The target was the ribonuclease P protein component from Flavobacteriaceae.

Target sequence: MKNRFNKTEKLKSKTLIASLFSEGQSVSAYPLRLVYLKIPLSERSQLKVGVSVPKRHFKKAVDRNHIKRLLREGYRLNKVAYFNNIETSYAFMILYIGKKGTTFDEIHTKTQRLFEAFLKKTAP

Starting nanobody, numbered sequentially along the chain: QVQLQESGGGLVQAGGSLRLSCAASGSLDDSDYAGWYRQAPGKQREFVAISWEGSIYYAGSVKGRFTISRDNAKNTVYLQMNSLEPEDTAVYYCNVATPFGSYWGQGTQVTVSA

In silico complex, binder last:
């Protein structure tokens, strides 16, 4: 059982990023939003995950990078609990849509709510 | 919430140039995704160019001929199309994604004659 954020899990394909933003669906748990897109099945289901913090409320790169680290940590610590039995591959973009002053505890808790909302919306 | 309007399409001879514009009704910044897509008759819509977080990427078929740019002060995204070929004939769509949603324009027709 692993809770690392492996390189194979990172969303890097520009074609896939384009499809995710143009065709993806979303769920929200303020201050988080998840944009997701089903991708073709392989022999093993997988997630391709990216994080984003918009410049609107965070002009300094150091502030955005801090929040990006919190988003990645929230994903990494919760992925086993929520996605261990996932049968379909997805591209994920986890977006921070809140204001300054968030904490790890808020991000961690809201990531759980976010993933619960995703599983409810995508349940068979 | 954000409305997009494309303009600048039309009929042009092969080898010619066109510049497409996409005016957004709301504010844009560099962290918002902006992209151009096209759909030829009977084909799937395909991406042409994207701009996101300071990075720019082009489809292989247009690289070196097309240039995406943006003017955030005017809330406008551009696509400069040079050395046009008949295979570039399609309806061209602007797509903008913000943290709150993904938005599409209605499209502008580009027709490249031999």
């Amino acid at each position: 059982m692993k809770n690392r954020f492996n390189k194979t899990e990172k969303l890097k394909s520009k074609t896939l990023i384009a499809s995710l933003f143009s065709e993806g669906q979303s769920v929200s748990a303020y201050p988080l939003r998840l944009v997701y897109l089903k991708i073709p099945l392989s022999e093993r289901s997988q997630l391709k995950v990216g994080v984003s913090v918009p410049k609107r409320h965070f002009k300094k790169a150091v502030d955005r990078n801090h929040i990006k680290r919190l988003l990645r940590e929230g994903y990494r610590l919760n992925k086993v609990a929520y996605f261990n039995n996932i049968e379909t591959s997805y591209a994920f973009m986890i977006l921070y849509i809140g204001k300054k002053g968030t904490t790890f505890d808020e991000i961690h808790t809201k990531t759980q709510r976010l993933f619960e909302a995703f599983l409810k919306k995508t349940a068979p | 919430q954000v409305q997009l309007q494309e303009s600048g399409g039309g009929l042009v001879q092969a080898g010619g140039s066109l510049r497409l514009s996409c005016a957004a009704s709301g504010s844009l910044d560099d962290s918002d995704y902006a992209g151009w897509y096209r759909q030829a008759p009977g084909k799937q819509r395909e991406f042409v160019a994207i701009s996101w977080e300071g990075s720019i990427y082009y489809a292989g078929s247009v690289k070196g001929r097309f240039t995406i740019s943006r003017d955030n002060a005017k809330n406008t995204v551009y696509l400069q199309m040079n050395s046009l070929e008949p295979e570039d004939t399609a309806v061209y769509y602007c797509n903008v994604a913000t943290p709150f949603g993904s938005y599409w324009g209605q499209g502008t027709q580009v027709t490249v004659s031999a």

All structures and binding changes were computed rather than measured, with each outcome reflecting how a structure prediction model judged that variant's interface.

The first candidate, p.Thr98Ile in CDR3, left predicted binding essentially unchanged. Neither the starting nanobody nor this variant could be placed reliably on the target, so no contacts were available to interpret the exchange of a hydroxyl for a larger hydrophobic side chain. The starting sequence remained the working design.

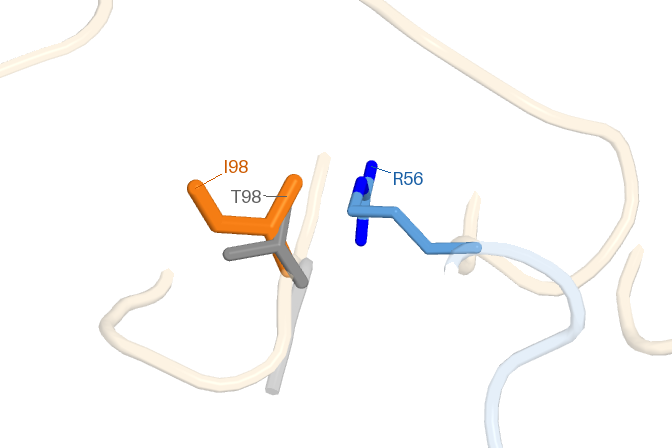
The p.Thr98Ile site with target Arg56, showing the old side chain in gray, the new one in orange and the target in blue. Throughout, dashed lines are the polar contacts of just the one model drawn; a bond that most other predictions lack is treated as absent in the text.

In CDR2, p.Ser55Arg made no appreciable difference to predicted binding. The binding mode was as uncertain with the long, positively charged arginine as with serine, and the mutation was set aside.

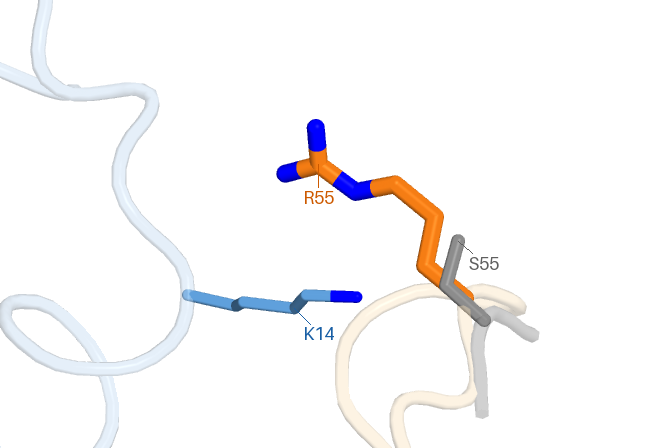
The p.Ser55Arg site with target Lys14.

With p.Gly101Pro in CDR3, predicted binding became much stronger. The nanobody now adopted a defined position, although Pro101 itself made no consistent contact with the target. Proline restricts the backbone far more than glycine does, so it may have helped by holding the loop in a suitable shape. This candidate became the working design.

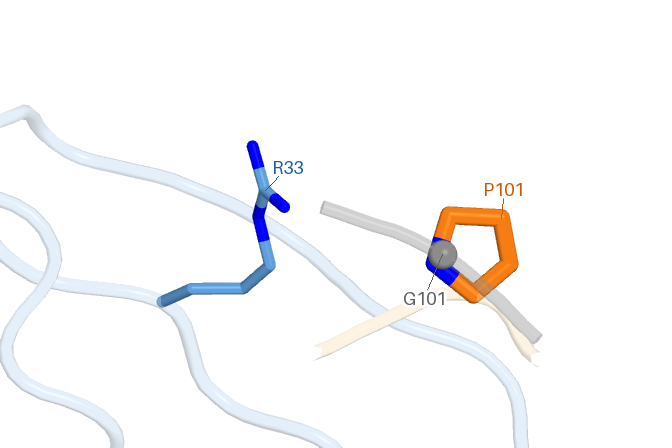
The p.Gly101Pro site with target Arg33.

The pair p.Asp29Ser + p.Tyr57Glu improved predicted binding, and both mutations were carried forward. In CDR1, Asp29 had formed a salt bridge and a hydrogen bond with target Arg56, whereas serine only grazed target Lys55 and Arg56. In CDR2, Glu57 lay against target Lys14 as the tyrosine had, adding a complementary charge. Binder Ile50 also gained packing with target Ile17, and binder Ser55 with Lys14. These changes may have outweighed the lost salt bridge, but neither mutation could be credited alone.

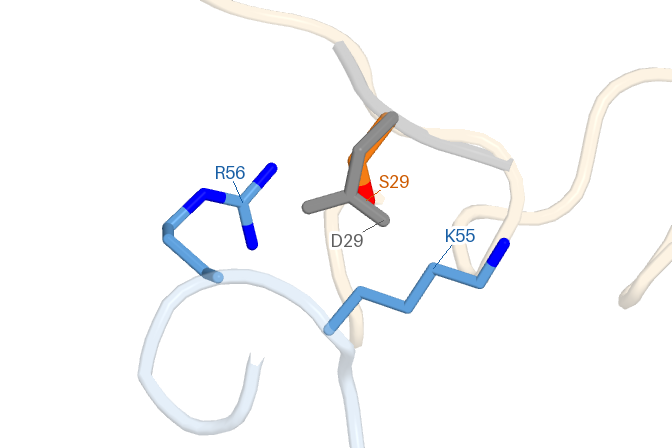
The p.Asp29Ser site with target Lys55 and Arg56.

For p.Phe100Pro in CDR3, the result was a large predicted loss. Phe100 had rested on target Phe21, Gly24, Gln25, Ser26 and Val35, while its backbone hydrogen-bonded to target Arg33. Proline no longer reached Phe21 or Ser26 and lost that bond, and CDR1 traded several contacts for others. The small ring probably could not replace an aromatic group on this partly hydrophobic surface.

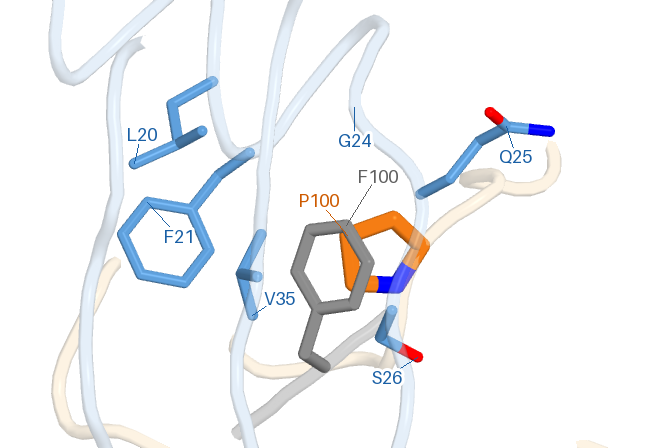
The p.Phe100Pro site with target Phe21, Gly24, Gln25, Ser26 and Val35, with the old binder laid onto the new pose.

Two CDR1 mutations, p.Ser27Gly + p.Tyr33Trp, sharply reduced predicted binding. Gly27 lost the backbone hydrogen bond that serine had made to target Arg56. Trp33 kept the tyrosine's packing on target Ala18 and Phe21 and extended to Ile17, but binder Ile50 lost its own contact with Ile17, and binder Tyr37 lost its hydrogen bond to target Ser22. Either a looser loop or crowding by the larger ring could have been responsible.

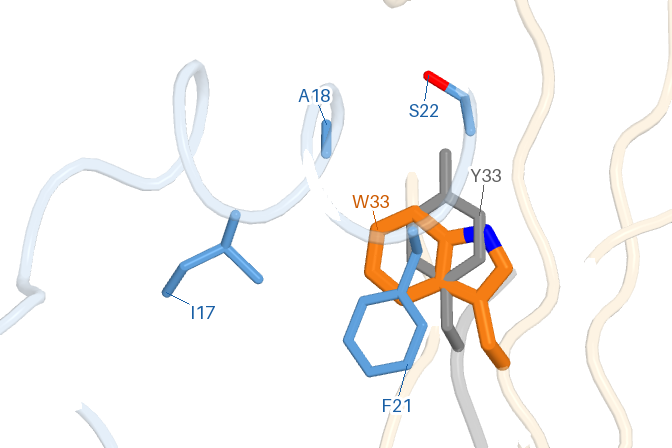
The p.Tyr33Trp site with target Ile17, Ala18, Phe21 and Ser22.

Predicted binding was far weaker after p.Phe100Leu + p.Ser102Phe, and the modelled complex lost its defined arrangement. Leucine removed the aromatic ring lying against target Phe21 and Val35, while phenylalanine replaced a small CDR3 serine that had hydrogen-bonded to the backbone of Phe21. Both plausibly disturbed the fit around the same target residue.

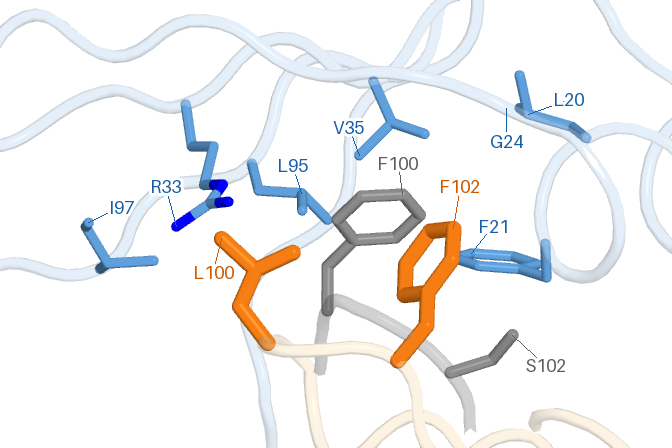
The p.Phe100Leu + p.Ser102Phe sites with target Phe21, Gly24, Arg33 and Val35.

Combining p.Ser55Gly + p.Phe100Arg produced a large predicted loss, with no dependable binding mode. Binder Ser55 had lain against target Lys14, and Phe100 had covered target Phe21 and Val35. A charged arginine seemed poorly suited to that hydrophobic patch, especially near target Arg33, although its effect was not isolated.

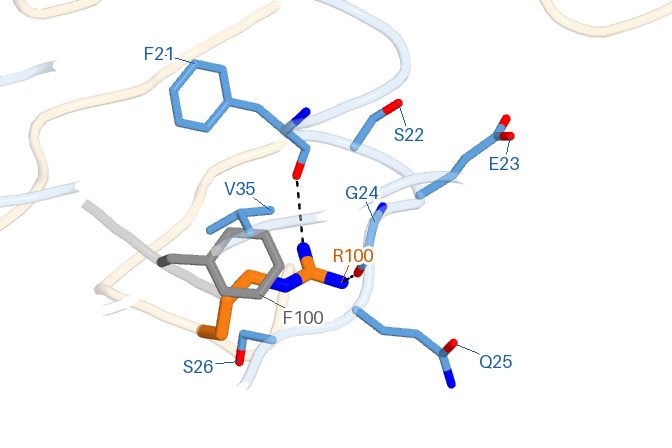
The p.Phe100Arg site with target Phe21, Gly24, Gln25, Ser26 and Val35.

The CDR1 candidate p.Ser29Asp + p.Tyr33Gly greatly weakened predicted binding and could not be docked with confidence. Ser29 had only brushed target Lys55 and Arg56, whereas Tyr33 had packed on target Ala18 and Phe21. An earlier working design had held its position with Asp29, so removal of the tyrosine ring was the likelier cause.

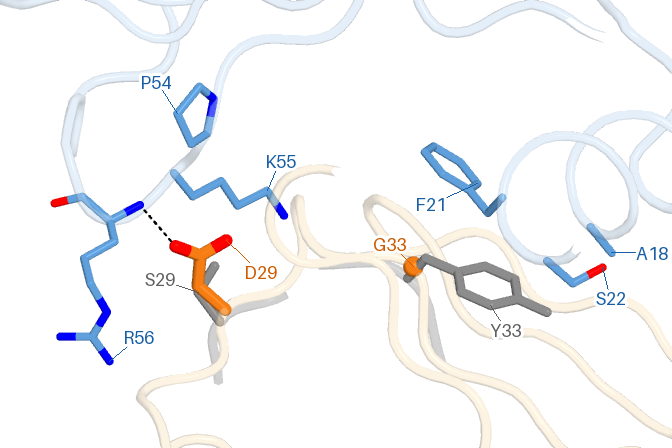
The p.Ser29Asp + p.Tyr33Gly sites with target Ala18, Phe21, Lys55 and Arg56.

With p.Leu28Phe + p.Ala97Leu, predicted binding fell steeply and the nanobody's placement became uncertain. Leu28 in CDR1 had made only slight contact with target Arg56, as had Ala97 in CDR3 with target Phe21. These contacts explained little, though the larger side chains may have disturbed the loops themselves.

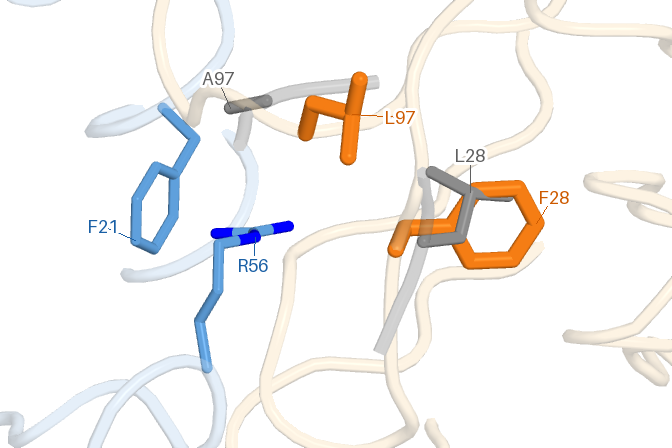
The p.Leu28Phe + p.Ala97Leu sites with target Phe21 and Arg56, with the variant laid onto the earlier design's pose.

Shortening a CDR2 side chain through p.Glu53Asp reduced predicted binding. Glu53 had both formed a salt bridge with target Lys68 and hydrogen-bonded to target Ser52, whereas aspartate kept only the salt bridge. Although binder Phe100 gained packing on target Arg33, the result suggested that position 53 needed glutamate's reach as well as its charge.

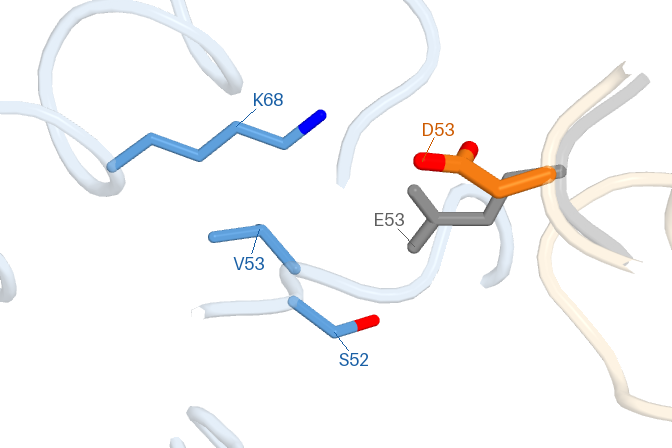
The p.Glu53Asp site with target Ser52, Val53 and Lys68.

The candidate p.Ser55Gly + p.Pro99Tyr brought a predicted gain and became the working design. Gly55 gave up the serine's contact with target Lys14. In CDR3, Pro99 had packed on target Pro54 and Leu95, while Tyr99 lay against target Ile97 and made a backbone hydrogen bond to target Arg33. Binder Tyr37, Phe47 and Glu53 gained packing on target Ala18, Lys14 and Val53, respectively, although other contacts, including the salt bridge from binder Asp30 to target Lys55, disappeared. The gain may have reflected this broader resettling and could not be assigned to either mutation.

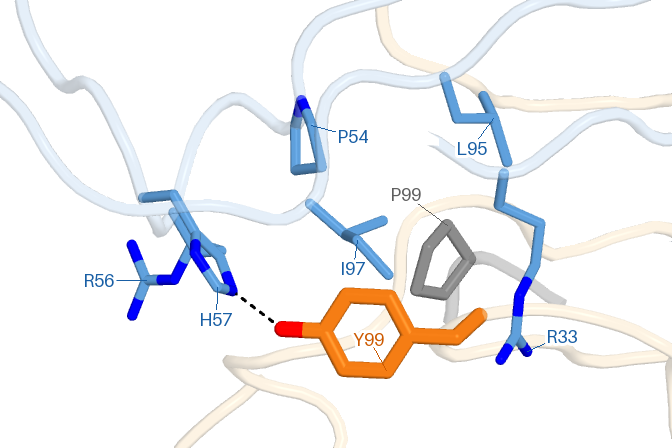
The p.Pro99Tyr site with target Arg33, Pro54, Leu95 and Ile97.

In CDR2, p.Trp52Glu made predicted binding much weaker and left no well-defined complex. Trp52 had covered target Ile17 and Phe21 on a helix and Met93 on a strand. Glutamate offered little surface to these hydrophobic side chains, and burying its charge among them would probably have been costly.

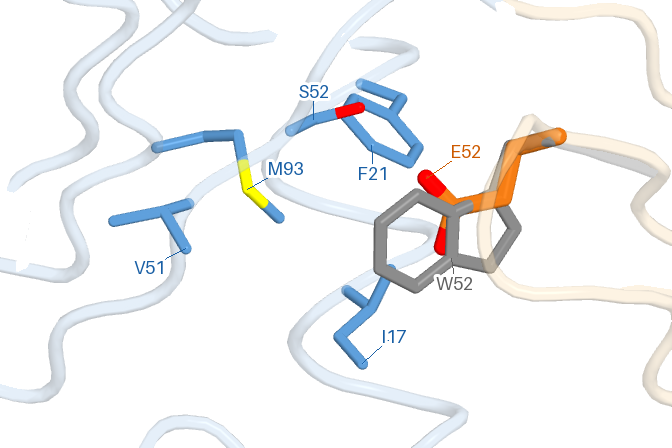
The p.Trp52Glu site with target Ile17, Phe21 and Met93.

Predicted binding was reduced by p.Ile50Tyr + p.Phe100His. In CDR2, Tyr50 kept the isoleucine's contact with target Ala18, added Lys14 and Ile17, and hydrogen-bonded to the Lys14 backbone. His100 retained the contacts with target Arg33 and Val35 and formed hydrogen bonds to target Gly24 and Ser26, but left target Phe21 and Leu95. The added polar contacts may have been worth less than the lost hydrophobic packing, though the mutations were not separated.

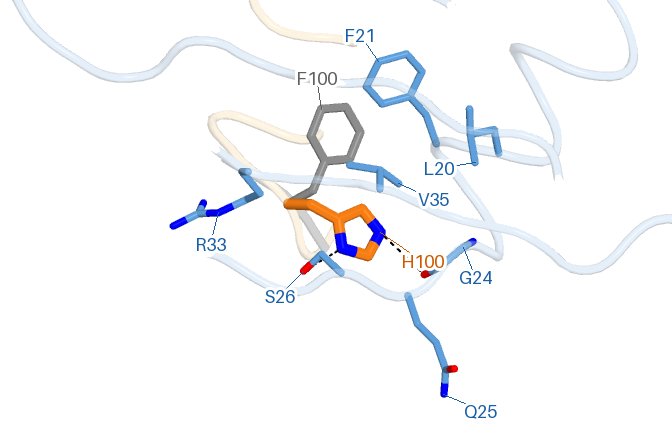
The p.Phe100His site with target Phe21, Gly24, Ser26, Arg33 and Val35.

Restoring two original CDR3 residues with p.Tyr99Pro + p.Pro101Gly gave a large predicted loss. Pro99 kept a backbone hydrogen bond to target Arg33 but lost target Ile97, and the faint contacts of position 101 shifted from target Gly24 and Ser26 to Arg33. Between them, the unchanged Phe100 lost its packing on target Phe21 and Val35 and its bond to Arg33. This supported the inference that the flanking residues helped position its ring.

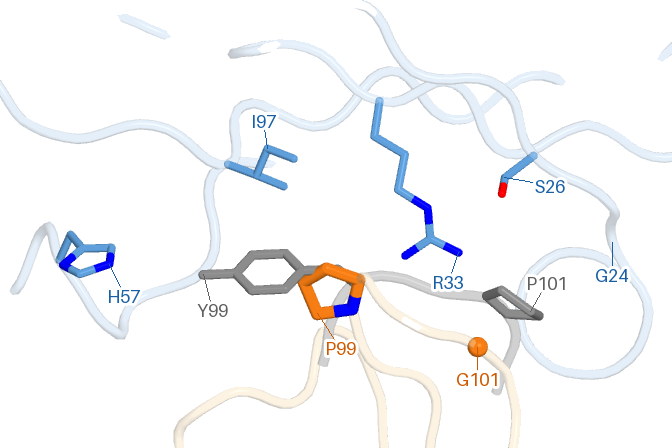
The p.Tyr99Pro + p.Pro101Gly sites with target Gly24, Ser26, Arg33 and Ile97.

After p.Ser29Asp + p.Asn95Phe, predicted binding was far weaker and no reliable placement emerged. Binder Ser29 had scarcely met target Arg56, while Asn95, at the base of CDR3, had sat against target Ser22. A phenylalanine may have been too bulky beside this helix, but a contribution from Asp29 could not be excluded.

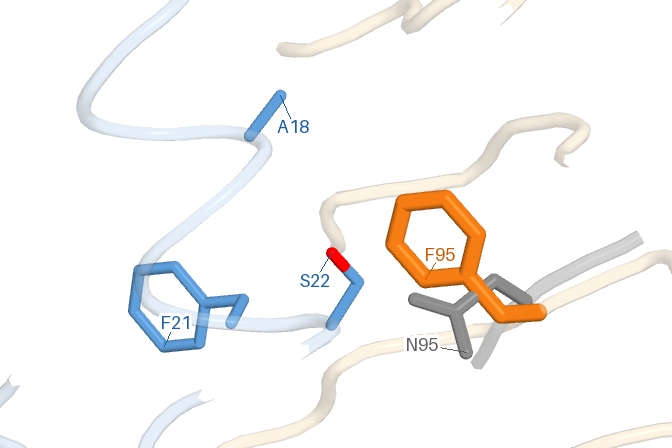
The p.Asn95Phe site with target Ala18, Phe21 and Ser22.

The aromatic exchange p.Trp52Phe weakened predicted binding. Phenylalanine still packed on target Ile17 and Phe21 but no longer reached Met93, and new contact between binder Ile50 and Ile17 did not make up the difference. Together with the larger loss for glutamate, this suggested that both hydrophobicity and ring size mattered at position 52.

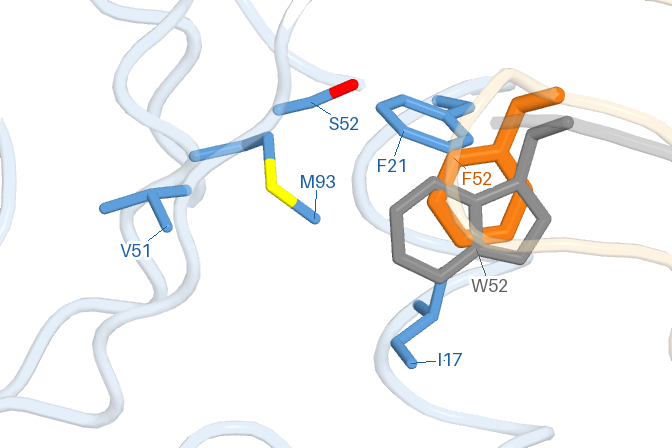
The p.Trp52Phe site with target Ile17, Phe21 and Met93.

For p.Tyr58Thr + p.Tyr99Leu, predicted binding was greatly reduced. In CDR2, the backbone hydrogen bond from Tyr58 to target Lys14 gave way to a glancing contact, and binder Lys63 came near Lys14, bringing like charges together. Leu99 preserved the tyrosine's contacts with target Arg33 and Ile97 and added target Arg56. The contacts therefore pointed toward the Lys14 region, without clearing the leucine.

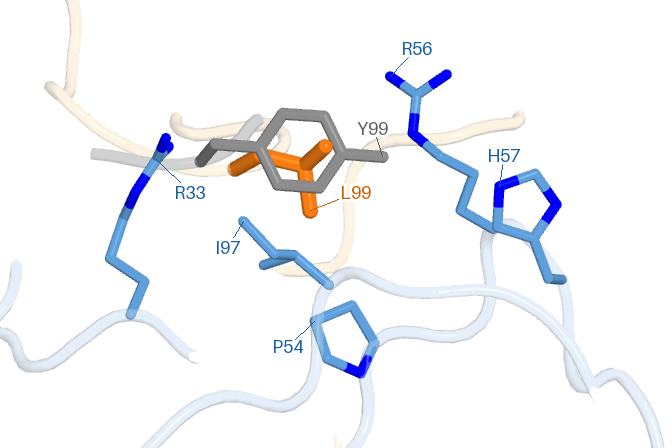
The p.Tyr99Leu site with target Arg33, Arg56 and Ile97.

A large predicted loss followed p.Ser29Asp + p.Tyr99Val. Binder position 29 remained peripheral, skimming target Lys59 instead of Arg56. Val99 lost both the backbone hydrogen bond to target Arg33 and the packing on target Ile97. The short, branched valine probably fitted poorly here, although Asp29 may also have contributed.

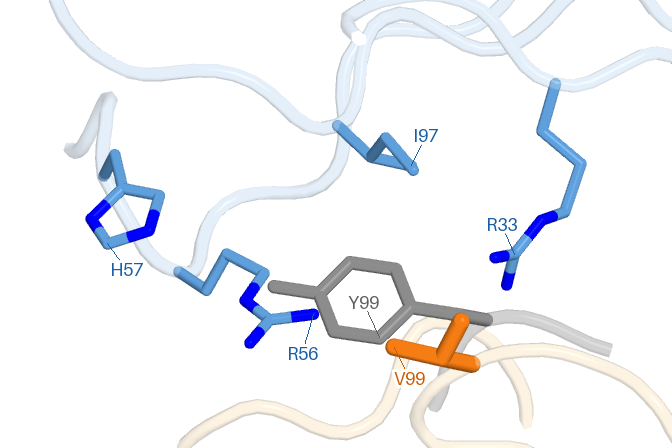
The p.Tyr99Val site with target Arg33, Arg56 and Ile97.

The best design overall carried p.Asp29Ser + p.Ser55Gly + p.Tyr57Glu + p.Pro99Tyr + p.Gly101Pro. Its interface was modelled with confidence, and its predicted binding was much stronger than that of the starting nanobody.

Final sequence: QVQLQESGGGLVQAGGSLRLSCAASGSLSDSDYAGWYRQAPGKQREFVAISWEGGIEYAGSVKGRFTISRDNAKNTVYLQMNSLEPEDTAVYYCNVATYFPSYWGQGTQVTVSA

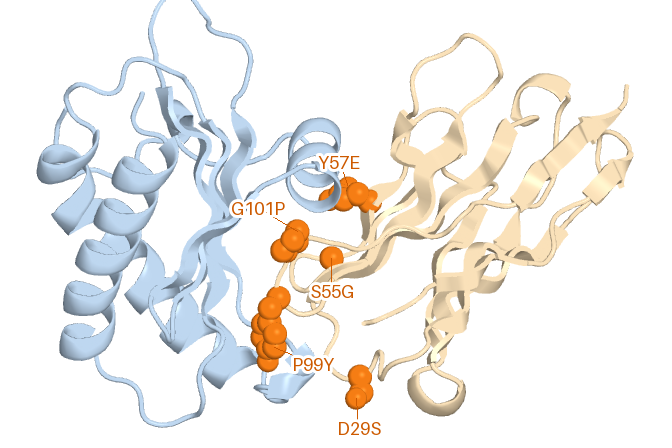
The whole final complex, with the target in pale blue, the binder in pale orange and the side chains that differ from the start as orange spheres.

Overall, the predictions favored a binder that surrounded target Phe21 with aromatic side chains. Binder Trp52 spanned target Ile17, Phe21 and Met93, binder Phe100 covered Phe21, Val35 and Leu95, and Tyr33 added a further ring against Phe21. The preferred CDR3 had Tyr99 reaching target Ile97, backbone hydrogen bonds to target Arg33, and Pro101 apparently shaping the loop.

Around this core, the predictions favored a long acidic side chain at binder position 53, where glutamate paired with target Arg64 and Lys68 and hydrogen-bonded to Ser52. Binder Phe47, Glu57 and Tyr58 engaged target Lys14, while Tyr37 and the compact polar Asn95 and Ser102 met the same helix around Ser22. The clearest changes to avoid were shrinking or charging Trp52, putting proline in place of Phe100, and shortening Glu53. On the less direct evidence of paired mutations, the predictions also disfavored other replacements of Phe100, changes to Tyr33, Tyr58 or Tyr99, and added bulk at binder positions 95, 97 and 102.